Q: An arginine juts from a loop of the target, beside a helical face rich in charged residues. The protein is an antibiotic biosynthesis monooxygenase from Pseudomonadota, and the binder is a nanobody.

Target sequence: MSAALKRPRRPRHPETDPEGGTMLGIIATLTIKPGTNAAFEETMGKLAAAVRAGEPGNKLYALHKTDDANVYVMLERYDDQAALDAHRASPHFKDLGRKLGDYLAARPQVQVMQEV

Starting nanobody: QVQLQESGGGLVQAGGSLRLSCAASGGKFSHYEMGWFRQAPGKEREFVAASDAFGRSTYYADSVRGRFTISRDNAKNTVYLEMNSLKPEDTAVYYCAADFPFGYGIYDGKGIDFWGQGTQVTVSS

Structure prediction before any mutation:
Amino acid sequence: MSAALKRPRRPRHPETDPEGGTMLGIIATLTIKPGTNAAFEETMGKLAAAVRAGEPGNKLYALHKTDDANVYVMLERYDDQAALDAHRASPHFKDLGRKLGDYLAARPQVQVMQEV
Amino acid sequence: QVQLQESGGGLVQAGGSLRLSCAASGGKFSHYEMGWFRQAPGKEREFVAASDAFGRSTYYADSVRGRFTISRDNAKNTVYLEMNSLKPEDTAVYYCAADFPFGYGIYDGKGIDFWGQGTQVTVSS
Repeated sequence: MSAALKRPRRPRHPETDPEGGTMLGIIATLTIKPGTNAAFEETMGKLAAAVRAGEPGNKLYALHKTDDANVYVMLERYDDQAALDAHRASPHFKDLGRKLGDYLAARPQVQVMQEV
Repeated sequence: QVQLQESGGGLVQAGGSLRLSCAASGGKFSHYEMGWFRQAPGKEREFVAASDAFGRSTYYADSVRGRFTISRDNAKNTVYLEMNSLKPEDTAVYYCAADFPFGYGIYDGKGIDFWGQGTQVTVSS
């Protein structure tokens, strides 16, 4: 698990990059401290609203419950790497993301995927 | 806001050792992934080592694995980089970095939440 998440992605090589800005998908699995669900969902809701309002390159940013009450999945889509980079650097992501530390029980598991 | 202050840099002979420290203030240190990057003259800043906020996992660039050790002390809000068997190519300004655990920032240097001001390490042959 952590070994796969700790490896940096290889830099894109220009000859191998898809033409036309292939979209990116993200699955982020978030494990929270028991009993913090309402506060976590409220904070994530504010983050999602800020993403929708401030990130034209984001096309999906939605938190989902799972069968485990302490585990959530965030689904995200971005127009291209530049849109994802803008999300990671945005003030709303930084500000609200720092608050999420109060709720997380484990390092988030993040999978970045390229749409075919 | 989090402030990061590096110390422990200096001049050392090849084969020698140094210990860098990075003191954090102004935030909840235990909520951050902490890391070290370095930048040699004329080169891009590169990843050196990282310590996660949870399972105490540590990660290293291939060029330093086995020679450098990152550790953290949450009671002192401090992260350390123990550097052994130093080589002239380790000469660089070393930067402490902090990011919250959602991103890849501590590994690729993009979107890092906070940087220190850097400390110079010079390894002479």

How do the two meet?

A: All structures and outcomes here are computed, with no experiment behind them. Numbering is sequential along each chain, not by an antibody scheme. That arginine, target Arg107, meets binder Glu33, Phe54 and Tyr107. The binder's CDR1 loop reaches target Arg98 and Asp102, while CDR3 lies along target Arg88, Phe93 and Lys94. Each variant is compared with the reference, the best design so far.

Q: Is it correct to say that Y32W/Y104W/D113Y outperforms the starting design?

A: No, it is predicted to underperform. In the reference, binder Tyr32 rests against target Arg98, Tyr104 leans on target Arg88, and Asp113 forms a salt bridge with Arg98. The variant has no reliable placement. Added bulk or the lost charge pair could be responsible, but the substitutions cannot be judged separately.

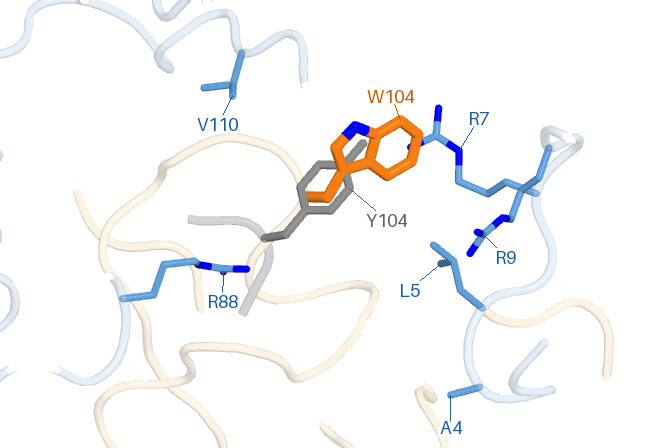
Y104W, with the old side chain gray, the new one orange, and target residues including Arg7, Arg9 and Arg88 blue. Here and below, any dashes link polar atoms that lie close in one sampled model; the description keeps to bonds found in a majority of the models.

Q: Would Y107E be expected to bind less well than the reference?

A: No, better binding is predicted, and it becomes the reference. In CDR3, Tyr107 lies against target Lys6 and hydrogen-bonds to target Arg107. Glutamate makes a salt bridge with that arginine instead, which probably suits this basic patch better. Binder Tyr59 also gains contact with the arginine, although binder Lys28 loses its bridge to target Asp102.

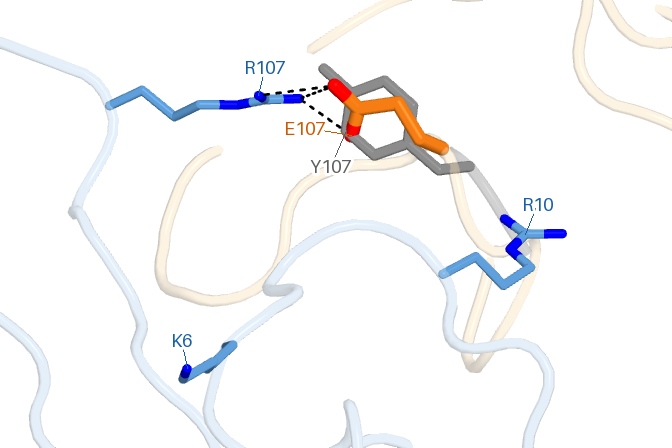
Y107E beside target Lys6, Arg10 and Arg107.

Q: Does G105L push predicted affinity up or down?

A: Down, by prediction. Gly105 in CDR3 only grazes target Arg88 and Arg107, and leucine finds no lasting partner. The binder shifts, and its neighbouring Tyr104 loses a hydrogen bond to target Glu76 and contact with Leu84. The loop may need glycine's small size or flexibility here.

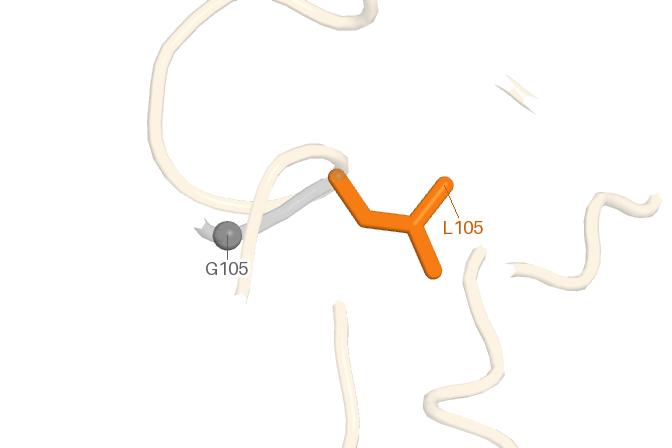
G105L, with the old binder laid onto the new pose and no target residue close enough to draw.

Q: I106D: keep or toss, going by modelled binding?

A: Toss; predicted binding is far worse. Binder Ile106 only brushes target Arg107, yet with aspartate no convincing complex emerges. So slight a contact does not explain the loss. Perhaps the hydrophobic side chain supports the shape of CDR3.

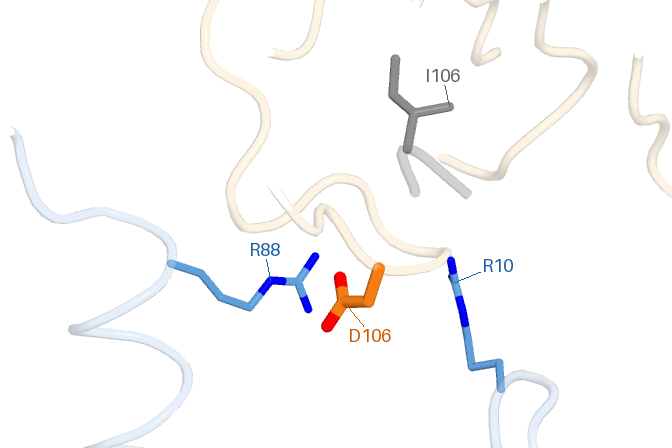
I106D laid onto the earlier design's pose, near target Arg10 and Arg88.

Q: Is I112Q an improvement or a regression?

A: A predicted regression. Ile112 in CDR3 has only marginal contact with target Lys94, and glutamine holds on to nothing in the target. Again the contacts say little, though a polar replacement might disturb the loop's own packing.

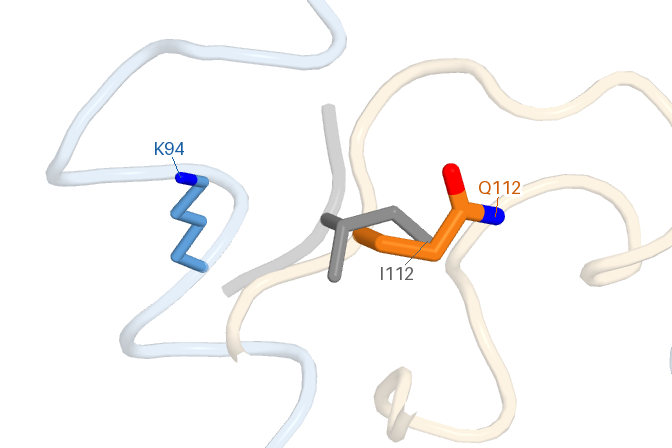
I112Q near target Lys94.

Q: How would you characterise the effect of P101F/Y104D/K110D?

A: Very unfavourable: modelled binding suffers badly. In the reference, binder Pro101 skims the target, while Tyr104 nestles among target Ile26, Leu84, His87, Arg88, Phe93 and Val110. Binder Lys110 pairs with target Asp85. The variant cannot be placed with confidence. Losing the ring, facing Asp85 with an acid and removing proline's rigidity could each contribute.

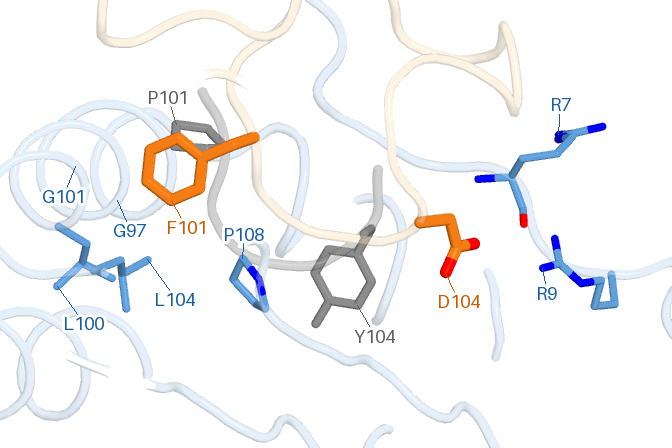
Y104D and P101F, with target residues including Arg7, Arg9, Gly101 and Pro108.

Q: Is it correct that D108L outperforms the reference?

A: No, predicted performance is on par, so the reference stays. Leucine gives up the salt bridge from Asp108, in CDR3, to target Arg88. The binder shifts, its Lys28 regains target Asp102, and its Tyr104 switches hydrogen-bond partner from target Glu76 to Asp85. Gains and losses may cancel.

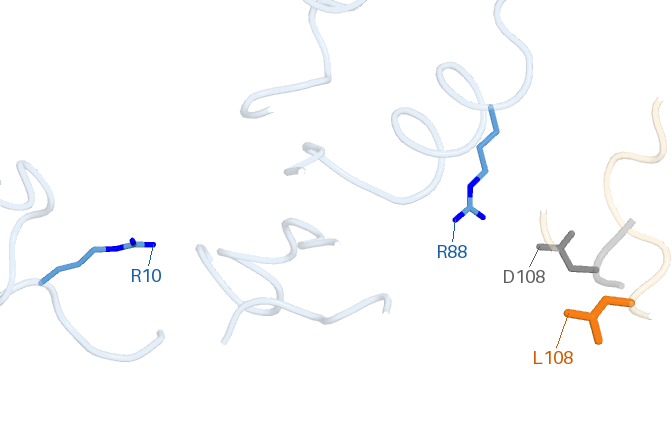
D108L near target Arg10 and Arg88.

Q: Is weaker binding predicted for D108N?

A: No, comparable binding is expected, and it is not carried forward. Asparagine also loses the bridge to target Arg88, and the pose moves again. With both a hydrophobic and a neutral polar replacement tolerated, that bridge looks dispensable.

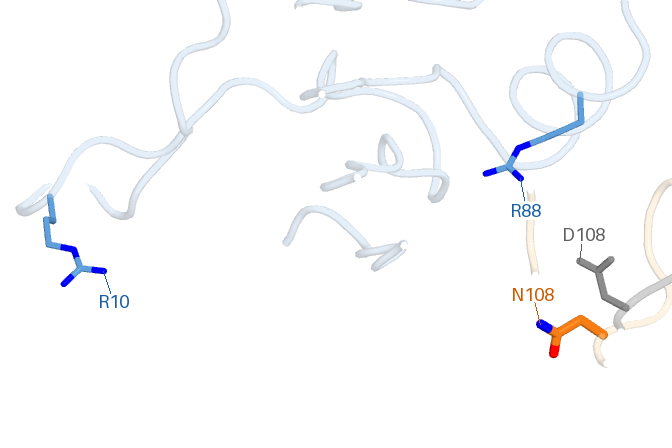
D108N near target Arg10 and Arg88.

Q: Which way does G111N move computed affinity?

A: Up, in the predictions, making this the reference. Asn111 in CDR3 keeps glycine's backbone hydrogen bond to target Lys94 and adds packing against target Arg88 and Ala89. Covering more of the helical face seems to outweigh the hydrogen bonds lost from binder Tyr104 and Lys110.

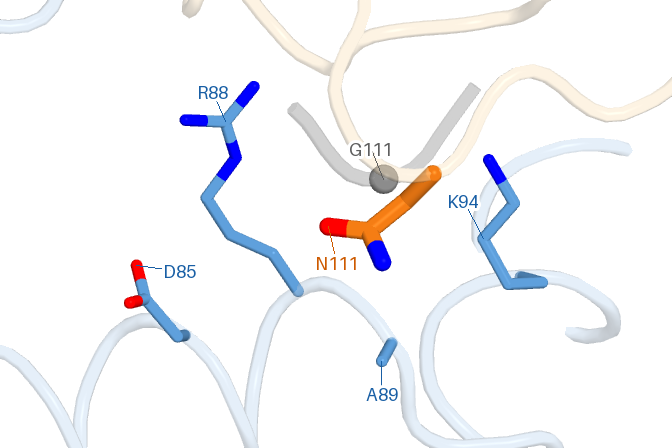
G111N among target Asp85, Arg88, Ala89 and Lys94.

Q: Keep or toss Y32D?

A: Either, as predicted binding is about the same; the reference retains tyrosine. This CDR1 position exchanges packing against target Arg98 for a salt bridge with it. Arginine can partner either a ring or a carboxylate, and here the two seem similarly useful.

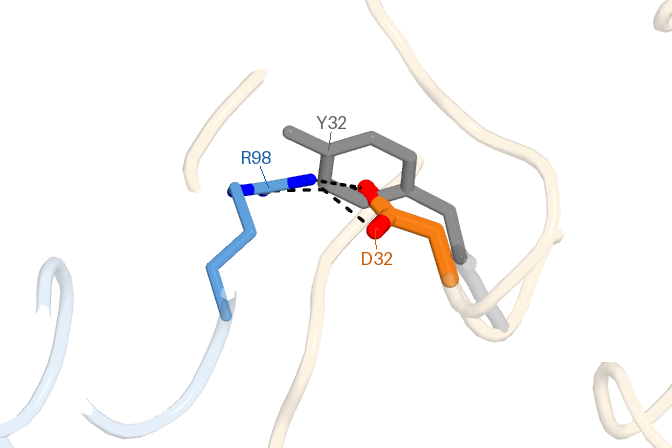
Y32D beside target Arg98.

Q: In terms of modelled binding, is H31R an improvement or a regression?

A: A large predicted improvement, and the new reference. His31 in CDR1 touches target Gly101 and hydrogen-bonds to Asp102. Arginine, longer and dependably positive, forms a salt bridge with that aspartate, a plausible source of the gain. Further off, binder Tyr104 gains hydrogen bonds to target Glu76 and His87, while binder Asp99 loses its bridge to Lys94.

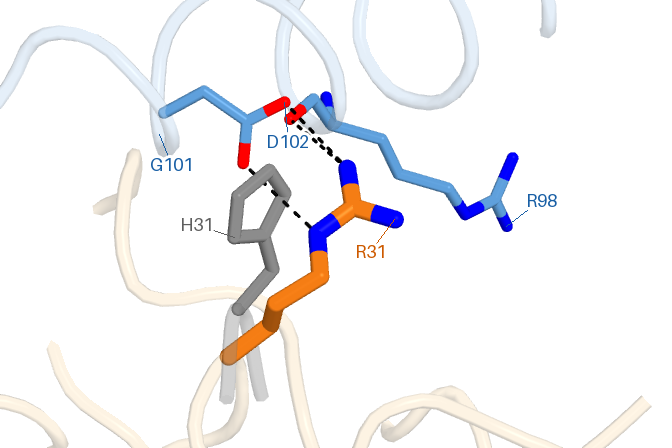
H31R with target Arg98, Gly101 and Asp102.

Q: Characterise the effect of F102L on predicted binding.

A: Strongly unfavourable, as modelled. Phe102 in CDR3 fills a hydrophobic pocket lined by target Leu30, Met44, Leu47, Phe93, Gly97, Leu100 and Leu104. Leucine reaches only Phe93 and Gly97, so in this setting it apparently leaves the pocket underfilled.

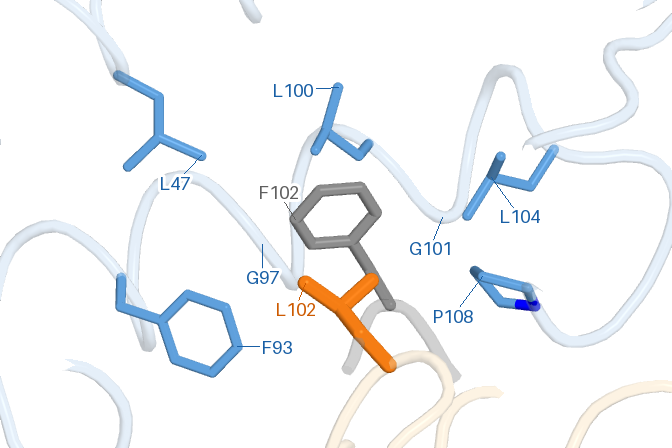
F102L among target residues including Leu47, Phe93, Gly97 and Leu104.

Q: Is it fair to say that F100G outperforms the reference?

A: No, it is computed to be on par, and the reference stands. Binder Phe100 lies across target Phe93, Lys94, Gly97 and Arg98, and glycine gives all that up. Its CDR3 neighbours may compensate: Asp99 regains target Lys94, Pro101 meets target Arg98, and Phe102 meets target Pro108.

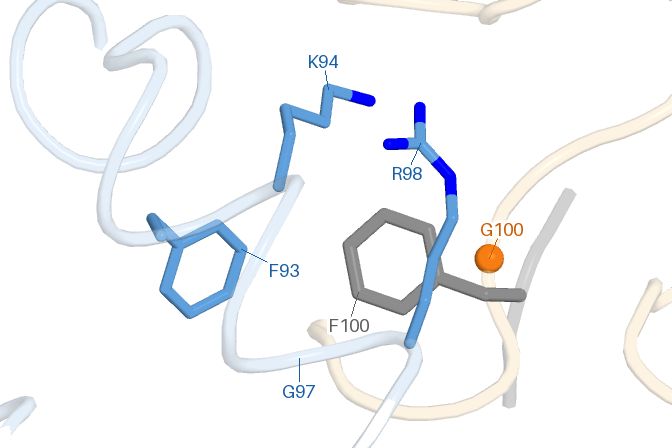
F100G beside target Phe93, Lys94, Gly97 and Arg98.

Q: Would F100G/F102L/D108E be expected to bind less well than the reference?

A: No, better binding is predicted, and all three substitutions are carried forward. Binder Gly100 just grazes target Arg98, Leu102 sits against target Phe93, Gly97 and Pro108, and Glu108 lacks aspartate's bridge to target Arg88. The binder repositions: its Lys28 pairs with target Asp102 and its Arg31 settles against Arg98 and Lys99, while its Tyr104 leaves target Ile26 and Glu76.

Alone, F102L is predicted to be very harmful and F100G neutral, and D108E has no separate test. Perhaps the slimmer loop allows a pose that relies less on the pocket, but no single substitution can take the credit.

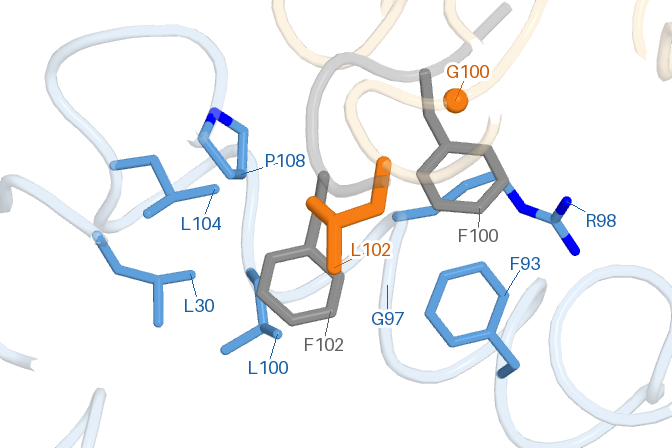
F102L and F100G, with target residues including Phe93, Gly97, Arg98 and Pro108.

Q: Does Y104R push modelled affinity up or down?

A: Down, by prediction, so tyrosine stays. Binder Tyr104 now hydrogen-bonds to target Asp85 and rests on Arg88. Arginine still touches Arg88 but loses the hydrogen bond and brings like charges together, which probably explains the decline.

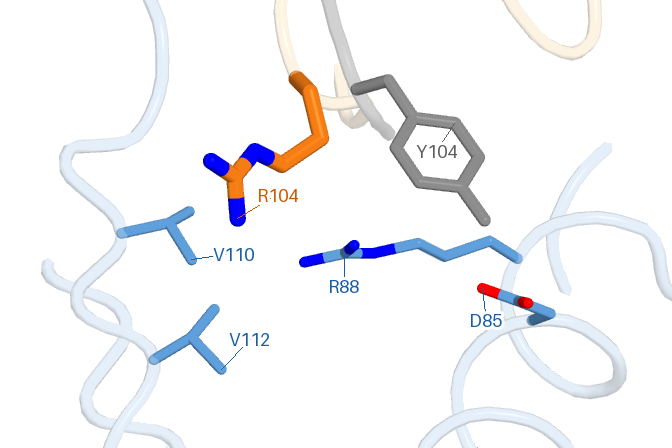
Y104R near target Asp85, Arg88, Val110 and Val112.

Q: Which design comes out best overall?

A: The one carrying H31R/F100G/F102L/Y107E/D108E/G111N. It is predicted to bind far better than the start, with a confidently modelled interface.

Final sequence: QVQLQESGGGLVQAGGSLRLSCAASGGKFSRYEMGWFRQAPGKEREFVAASDAFGRSTYYADSVRGRFTISRDNAKNTVYLEMNSLKPEDTAVYYCAADGPLGYGIEEGKNIDFWGQGTQVTVSS

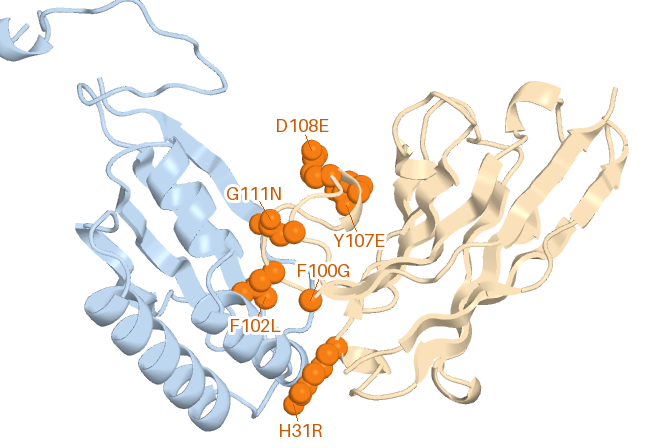
The whole final complex, with the target pale blue, the binder pale orange, and side chains that differ from the start as orange spheres.

Q: What does this target want from a binder?

A: The predictions favor matched charges around a hydrophobic centre. On the binder, that means positive residues at 28 and especially 31 for target Asp102, acids at 33 and 107 for target Arg107, and acids at 99 and 113 for the target's Lys94 and Arg98 patch. Binder Phe54 covers the target loop from Leu104 to Arg107, Asn111 adds contact at target Ala89, and Tyr104 offers a ring to target Arg88 and a hydrogen bond to Asp85.

Binder position 102 supplies the hydrophobic contact with target Phe93. Phenylalanine is favored when it alone is varied, and leucine succeeds only in company with Gly100 and Glu108. Positions 32, 100 and 108 tolerate the single substitutions tried.

The predictions argue against arginine at binder position 104, bulk at 105, and polar replacements for Ile106 or Ile112, even though those isoleucines hardly touch the target. They also favor judging neighbouring substitutions together, because their effects need not add up.